Biochemist: The target is a bacterial DNA alkylation repair protein, and the binder is a nanobody. Both are numbered sequentially along the chains shown.
Target sequence: MQLEEVMQQLEKYGTEQNRKTFKNHGAKEPLFGVSFANLKLLKKKIKKNHDLANSLWETKNMDAMTLATMILDPKKLTSEQLNRWVQQVDYY
Starting binder, our first reference: QVQLVESGGGVVQPGRSLRLSCAASGSISSLIFLGWYRQAPGKQRELVASILDEDDYTNYADSVKGRFTISRDNSKNTMYLQMNSLKPEDTAVYYCYAFVWQIDGYVGARLPAYWGQGTQVTVSS

Structure prediction before any mutation:
């Protein structure tokens, strides 16, 4: 799947009820409000895709970034990339 | 609540060894240990070693290669850092970092990323 298709699926899965619930627990925009069950469905379709994980992370959408952590390819993860992602989570 | 707790720090002489442990606790459905970071006084937190649970894929900072070894025991939800031939430059607070998913606690309020509380390592004569 390509980035645009995944973002469309994330938006389709998102609900305003989940957006409100997630924001009440500290989630930040941009955010579609995708349940973890639906993120797991997308993970099953995508499996491992490091380039897509990178693209999802760069959208800064919280649902997309969560999916990126689920589909990253450990064989392609560099120490530099890990350090960058960790620093961005701390400031998010 | 999910917690990552580091242990095994202390004060040792140069050339000695320490073994750090990072244990995850709480109602955890799954977990990916990512690695160890350290922060010396007045410096930024830096990556020391990384490991990915699926393939035991490891990376090390150049300053620790050949001296430090990262490992994990998935049956205990524990990650380790064996630190040999310690130098004064290794003095820092050491933190573990992991992605942790809770059994019933995911609400999308934050990314599943957690730091431990830190354990002090001091290498001095």
Every structure and binding effect we discuss is a computer prediction; none has been measured at the bench. The first variant carries two mutations, Asp55→Asn in CDR2 and Phe99→Asp in CDR3. How does it fare?

Structural biologist: It is predicted to be harmful, so the starting design stays the reference. Neither binder is placed reliably on the target, so no contacts can explain the result. One inference is that position 99 dislikes trading a large aromatic ring for a negative charge, but Asp55→Asn changed alongside it and could share the blame.

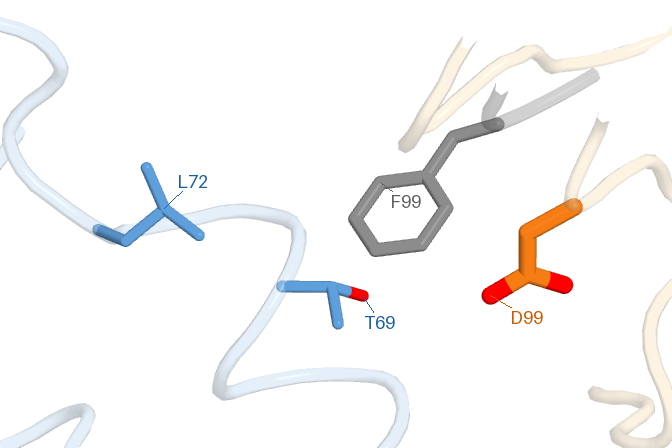
Close-up of Phe99→Asp, with the old side chain in gray, the new one in orange and target residues Thr69 and Leu72 in blue. Only one of the repeated predictions is pictured each time, with dashes for its possible hydrogen bonds; the text goes by what most predictions agree on, which may be fewer bonds.

Biochemist: Take Leu34→Phe in CDR1 with Tyr97→Trp in CDR3. Both keep the side chains bulky and mostly greasy.

Structural biologist: The pair is predicted to be harmless, no better and no worse, and is not carried forward. Trp97 is modelled against the target's Leu82 and Val86, while Phe34 finds no lasting partner. The reference has no dependable pose to compare with. A broad aromatic ring plausibly suits that greasy pair, though here it brings no predicted gain.

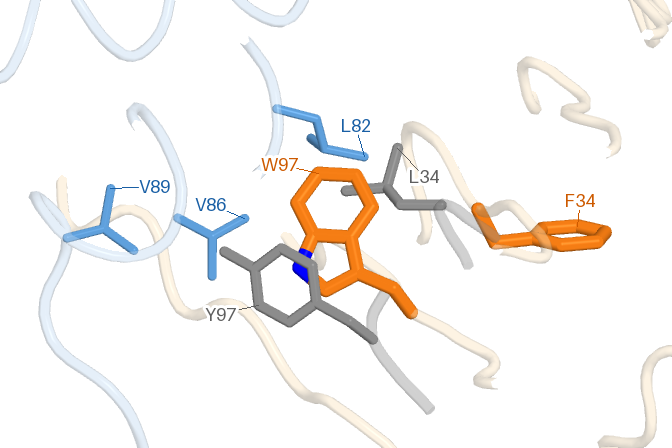
Close-up of Tyr97→Trp and Leu34→Phe near target residues Leu82, Val86 and Val89.

Biochemist: Two more CDR3 mutations: Trp101→Tyr, a smaller aromatic, and Val107→Asp, which swaps a greasy side chain for an acid.

Structural biologist: Together they outperform the reference in silico, and this variant becomes the new reference. Tyr101 now rests against the target's Phe36 and Met70, whereas Asp107 holds no stable contact. The earlier contacts are unknown, so the two effects can't be separated. Tyr101 probably fits because its ring is at home beside greasy neighbors.

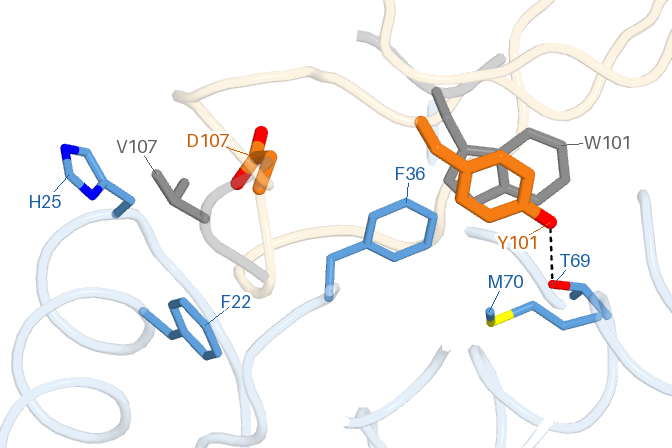
Close-up of Trp101→Tyr and Val107→Asp near target residues Phe22, His25, Phe36, Thr69 and Met70.

Biochemist: In CDR2, Leu52 sits against the target's Pro74 and Leu77, while neighboring Asp53 has no steady partner. What of Leu52→Met with Asp53→Thr?

Structural biologist: No real change is predicted, and the reference stands. Met52 shifts to Leu72 and Pro74, and Thr53 is as idle as Asp53 was. Elsewhere, the binder's Phe33 gains Leu77 while Tyr101 loses Met70. Met is about as greasy as Leu, which may be why the swap is tolerated.

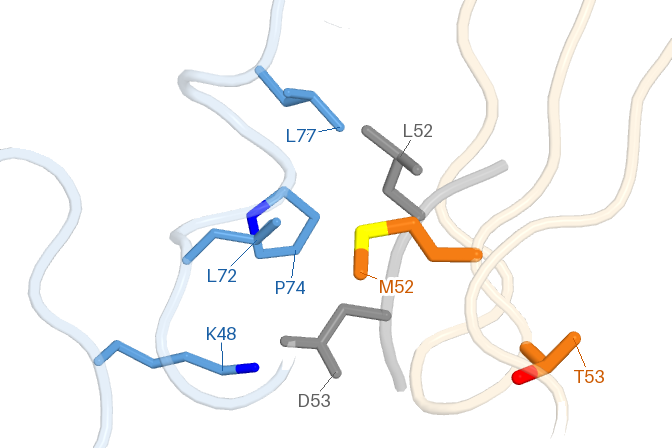
Close-up of Leu52→Met and Asp53→Thr near target residues Lys48, Leu72, Pro74 and Leu77.

Biochemist: Now a single mutation, Tyr106→Ile in CDR3. Tyr106 lies against the target's Phe22.

Structural biologist: It is predicted to be harmless, and the reference is kept. Ile106 meets His25 instead of Phe22. The binder's Glu54 and Asp55 pick up salt bridges with Lys43 and Lys48, and Asp107 reaches Ser35, but Leu47 loses Leu82 and Leu111 loses Met62. These gains and losses may roughly cancel.

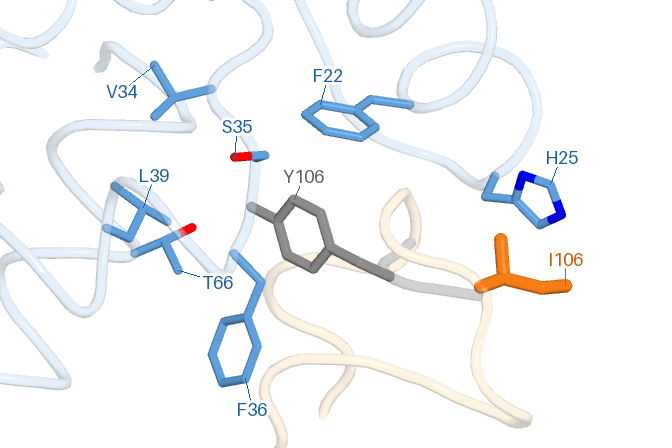
Close-up of Tyr106→Ile near target residues Phe22, His25, Val34, Ser35, Phe36, Leu39 and Thr66.

Biochemist: Three at once: Leu52→Met and Tyr57→Glu in CDR2, plus Leu111→Phe in CDR3. In the reference, Tyr57 covers the target's Pro74 and Lys75, and Leu111 nestles among Trp57, Met62, Met65, Thr66 and Val89.

Structural biologist: This variant underperforms in silico and is dropped. The model no longer settles on a trustworthy placement, so the new contacts can't be read. Leu52→Met was tolerated in its earlier pairing, which turns suspicion toward the other two. Replacing Tyr57's ring with a charged acid may cost the contact with Pro74, but nothing here isolates it.

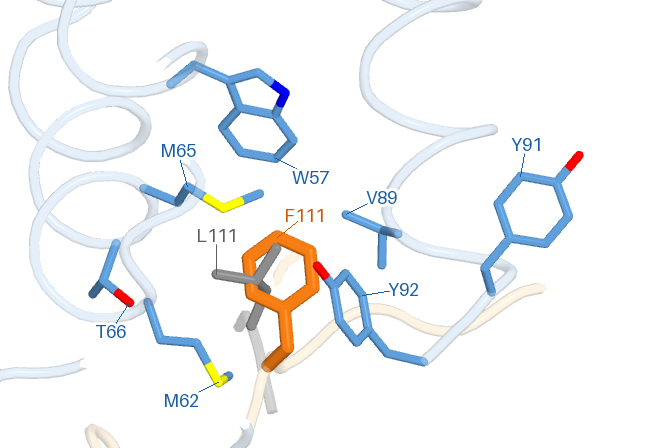
Close-up of Leu111→Phe near target residues Trp57, Met62, Met65, Thr66, Val89, Tyr91 and Tyr92.

Biochemist: What about Tyr101→Phe, which removes only a hydroxyl, with Arg110→Tyr? Both are in CDR3, and Arg110 has no steady contact in the reference.

Structural biologist: The result is predicted to be neutral, so neither mutation is kept. Phe101 holds Phe36 and exchanges Met70 for Thr66, while Tyr110 reaches His25 and Ala27. Glu54 and Asp55 gain salt bridges with Lys43 and Lys48, Tyr106 gains Thr21, and Leu111 loses Trp57. The aromatic ring at 101 seems to matter more than its hydroxyl in this pose.

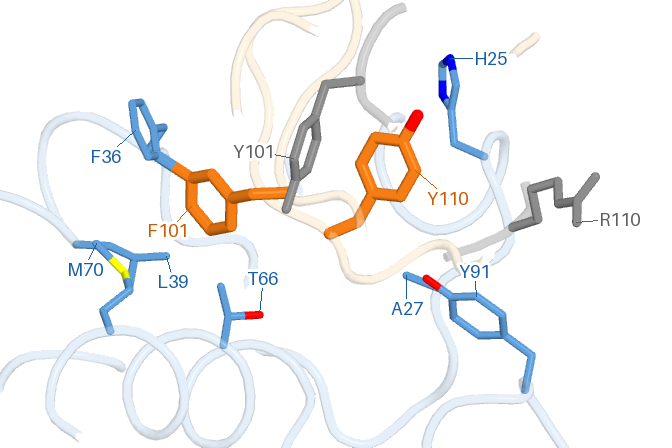
Close-up of Arg110→Tyr and Tyr101→Phe, the old binder laid onto the new pose, near target residues His25, Ala27, Phe36, Leu39, Thr66, Met70 and Tyr91.

Biochemist: Leu111→Phe comes back, this time with Ser29→Leu in CDR1, where Ser29 touches nothing steadily.

Structural biologist: In this company it is predicted to be harmless, and the reference remains. Phe111 keeps Met62, Met65, Thr66 and Val89 but gives up Trp57; Leu29 is still without a partner. Glu54 gains a salt bridge with Lys43, the Asn59 side chain hydrogen-bonds to the backbone of Ser79, and Tyr101 trades Met70 for Thr66. The greasy pocket around 111 apparently accepts either side chain.

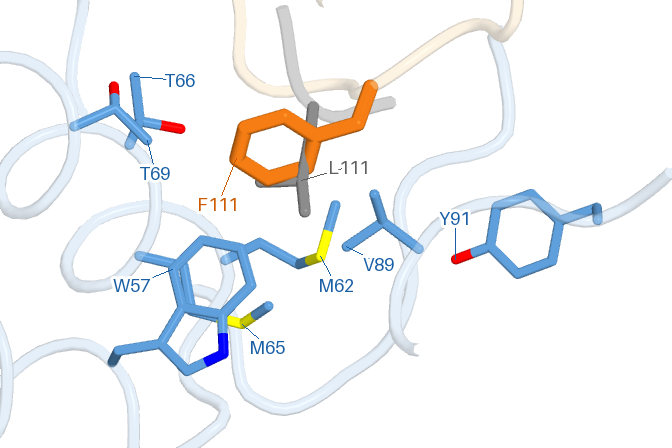
Close-up of Leu111→Phe near target residues Trp57, Met62, Met65, Thr66, Thr69, Val89 and Tyr91.

Biochemist: Three CDR3 mutations: Phe99→Tyr, Tyr101→Phe and Gln102→Lys. In the reference, Phe99 lacks a steady contact and Gln102 only grazes the target's Phe36.

Structural biologist: The combination is predicted to be harmful and is not adopted. The model gives no dependable pose. Tyr101→Phe was tolerated before, so Phe99→Tyr, Gln102→Lys or the combination is the likelier problem. A positive charge beside greasy Phe36 could be unwelcome, but that is only a guess.

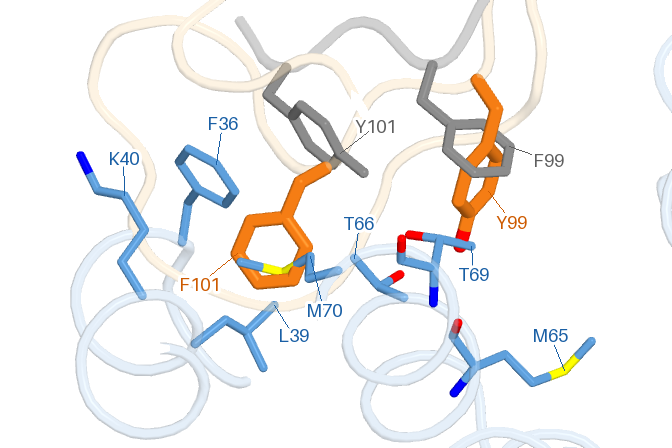
Close-up of Tyr101→Phe and Phe99→Tyr, the variant laid onto the earlier design's pose, near target residues Phe36, Leu39, Lys40, Met65, Thr66, Thr69 and Met70.

Biochemist: Tyr97→Trp again, now with Tyr106→Phe. Tyr97 sits on Val86 and Tyr106 on Phe22.

Structural biologist: Predicted binding is essentially unchanged, so the reference keeps both tyrosines. Trp97 adds Leu82 to Val86, and Phe106 adds Thr21 to Phe22. Phe33 also gains Leu72 and Leu77, and Glu54 pairs with Lys43, while Leu52 loses Leu77. The larger ring at 97 plausibly explains its wider reach, yet the extra contacts bring no predicted advantage.

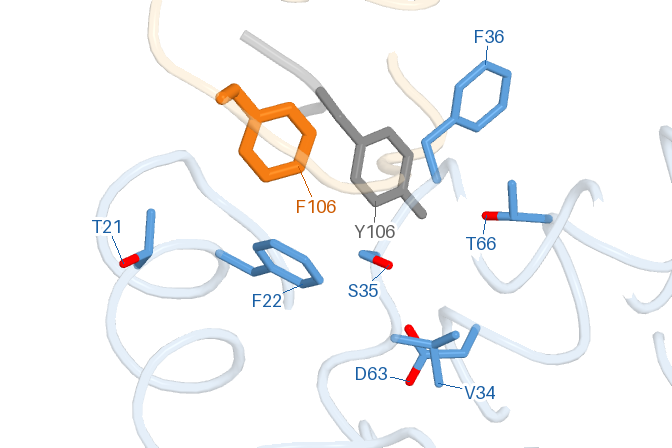
Close-up of Tyr106→Phe near target residues Thr21, Phe22, Val34, Ser35, Phe36, Asp63 and Thr66.

Biochemist: One mutation in each CDR: Ser30→Ile, Leu52→Lys and Tyr97→Ala. Ser30 merely brushes Phe36.

Structural biologist: The trio underperforms in silico and is rejected, with no reliable placement to inspect. Two losses are plausible: Lys52 puts a charge where Leu52 met Pro74 and Leu77, and Ala97 is too small to replace the tyrosine ring on Val86. Their separate shares are unknown.

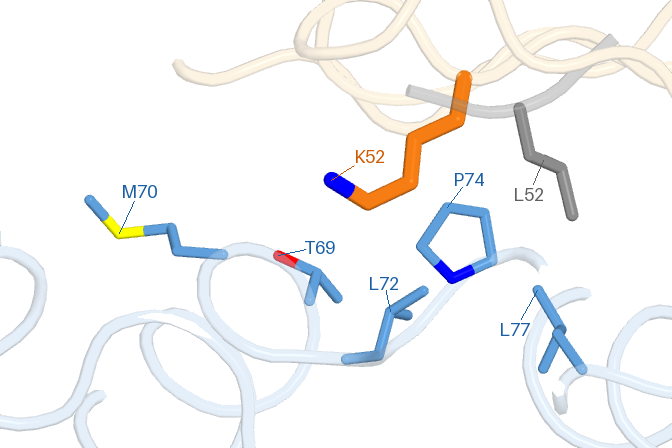
Close-up of Leu52→Lys near target residues Thr69, Met70, Leu72, Pro74 and Leu77.

Biochemist: Consider Asp53→Tyr in CDR2 with Phe99→Lys and Gln102→Leu in CDR3.

Structural biologist: This one is predicted to be harmful too, and the reference holds. Once more the pose is too uncertain to read. None of the three original residues had a firm contact, so the contacts don't explain the loss. A charge at 99 is a reasonable suspect, but not an isolated one.

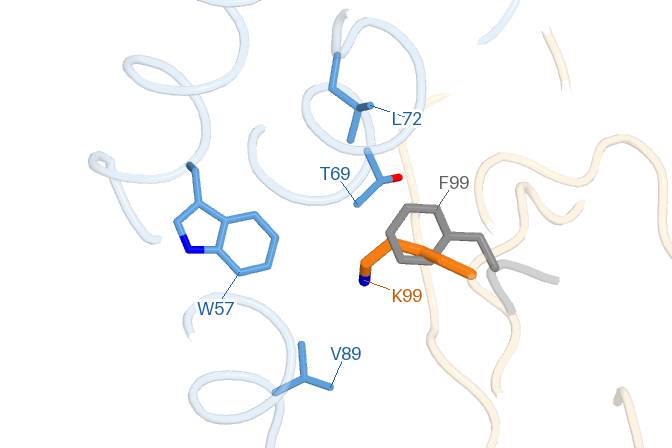
Close-up of Phe99→Lys, the variant laid onto the earlier design's pose, near target residues Trp57, Thr69, Leu72 and Val89.

Biochemist: And Arg110→Phe alone?

Structural biologist: It is predicted to be harmless, and Arg110 stays. Phe110 gains His25, but Leu111 lets go of Met62. One contact gained against one lost may explain the level result.

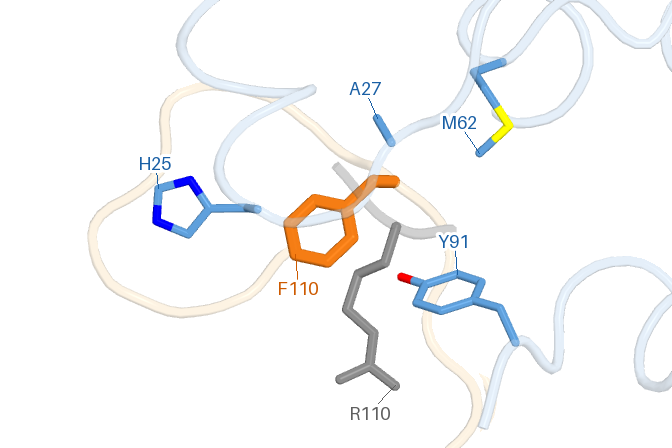
Close-up of Arg110→Phe near target residues His25, Ala27, Met62 and Tyr91.

Biochemist: Another single mutation, Ala113→Val, near the end of CDR3. Ala113 just skims the target's Val89.

Structural biologist: It is predicted to be helpful and becomes the new reference. Val113 settles against Val86 and Asp90. Phe33 also gains Leu72 and Leu77, and Glu54 a salt bridge with Lys43, though Leu52 loses Leu77. The larger greasy side chain probably fills space that alanine left open. Since nothing else changed, the benefit belongs to this mutation.

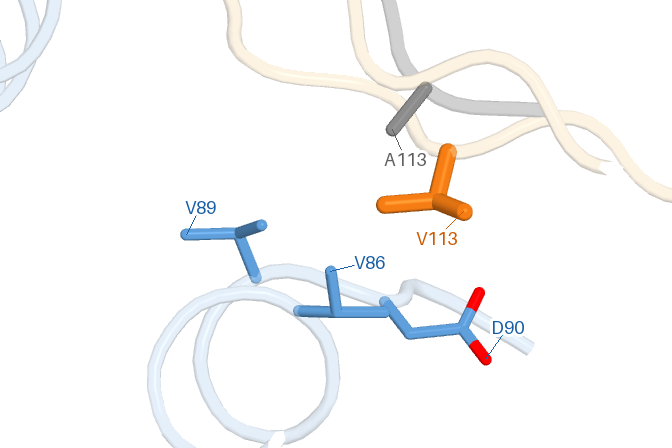
Close-up of Ala113→Val, the old binder laid onto the new pose, near target residues Val86, Val89 and Asp90.

Biochemist: Tyr97→Trp returns, joined by Phe99→Leu. In this reference Tyr97 has only light contact with Leu82 and Val86, while Phe99 lies on Val86 and Val89.

Structural biologist: The pair outperforms the reference in silico by a large margin, and both mutations are carried forward. Trp97 sits firmly on Leu82 and Val86; Leu99 retains only a light touch on Val89, which Val113 now covers. Perhaps the smaller Leu99 makes room for its neighbors. Tyr97→Trp was neutral in two earlier pairings, so Phe99→Leu or the new context may matter, but the credit stays shared.

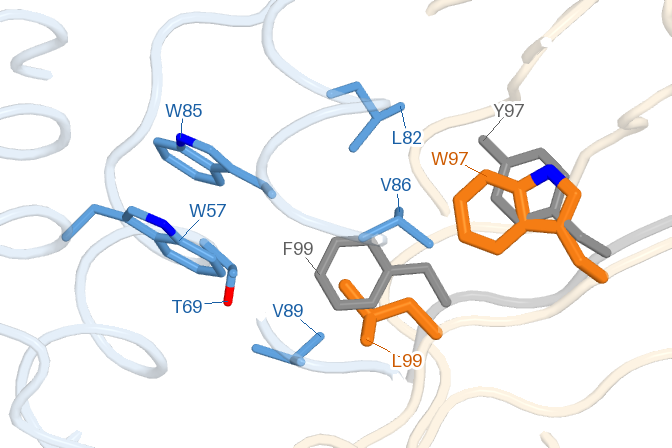
Close-up of Phe99→Leu and Tyr97→Trp near target residues Trp57, Thr69, Leu82, Trp85, Val86 and Val89.

Biochemist: Test Asp107→Gly with Val113→Met. Val113 now touches Val86, Val89 and Asp90.

Structural biologist: They are predicted to be harmful, so Asp107 and Val113 remain. Met113 keeps all three partners, and Gly107 lightly meets Thr21 and His25. Ala109 gains Tyr92, but Tyr106 loses His25 and Leu111 loses Val89. Those two losses may contribute; the contacts don't say which mutation is responsible.

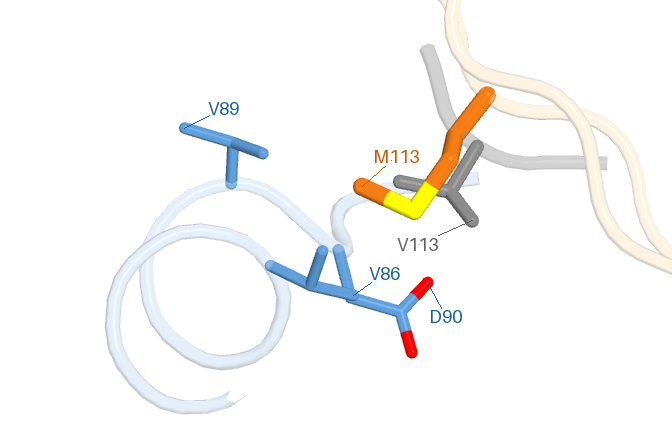
Close-up of Val113→Met near target residues Val86, Val89 and Asp90.

Biochemist: Three together: Leu52→Phe in CDR2, with Gly108→Thr and Pro112→Lys in CDR3. Leu52 rests on Pro74, Gly108 grazes Phe22, and Pro112 has no steady contact.

Structural biologist: The trio is predicted to be helpful and replaces the reference. Phe52 covers Leu72 as well as Pro74, Thr108 engages Asn18, Thr21 and Phe22, and Lys112 only skims Val89. Leu99 now sits firmly on Val89, Tyr101 hydrogen-bonds to Thr69, and Asp104 gains His25, while Tyr106 loses it. Larger side chains at 52 and 108 plausibly widen the contact, but the three mutations can't be ranked.

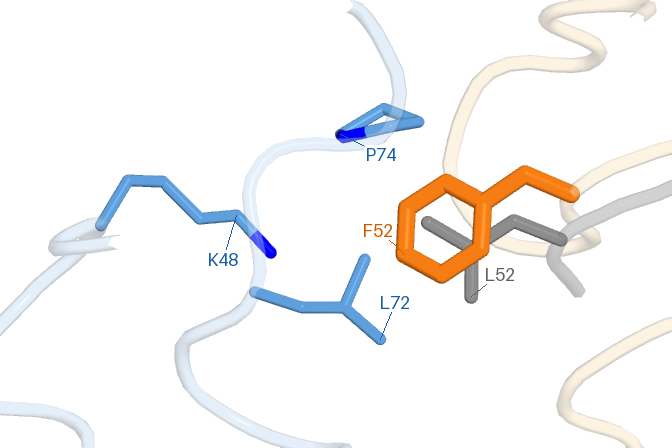
Close-up of Leu52→Phe near target residues Lys48, Leu72 and Pro74.

Biochemist: Which design is the overall best?

Structural biologist: This last variant, which is predicted to outperform the starting design by a large margin and has a confidently modelled interface.
Best design: QVQLVESGGGVVQPGRSLRLSCAASGSISSLIFLGWYRQAPGKQRELVASIFDEDDYTNYADSVKGRFTISRDNSKNTMYLQMNSLKPEDTAVYYCWALVYQIDGYDTARLKVYWGQGTQVTVSS

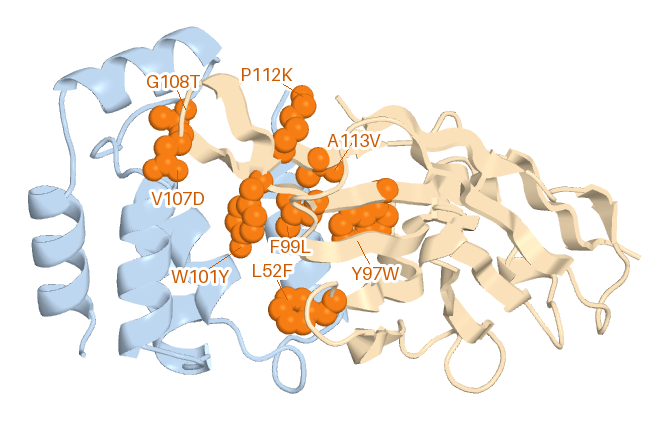
The whole final complex, with the target in pale blue, the binder in pale orange and the side chains that differ from the start as orange spheres.

Biochemist: So what does this target want from a binder?

Structural biologist: The predictions favor greasy and aromatic side chains across most of the interface. In CDR3, Trp97 covers Leu82 and Val86, Leu99 meets Val89, and Leu111 fills the pocket lined by Trp57, Thr66, Thr69 and Val89. Val113 has the clearest support, because Ala113→Val was helpful on its own. Position 101 favors an aromatic ring against Phe36, Thr66 and Met70; Tyr101 also hydrogen-bonds to Thr69.

In CDR1 and CDR2, Phe33 and Phe52 cover the Leu72 and Pro74 region, with Tyr57 on Pro74 and Lys75. Polar groups help at the edges: Glu54 forms salt bridges with Lys43 and Lys48, the Asp107 side chain hydrogen-bonds to the backbone of Ala37, and Thr108 meets Asn18, Thr21 and Phe22. Positions 106 and 110 tolerate several side chains.

As for what to avoid, charge at 99 appeared only in harmful variants, as did Lys52, Glu57 and Ala97, though always alongside other mutations. Gly107 with Met113 was also unfavorable, for reasons not separated. One blemish remains: Asp62 sits near the target's Glu80, and two negative charges should repel.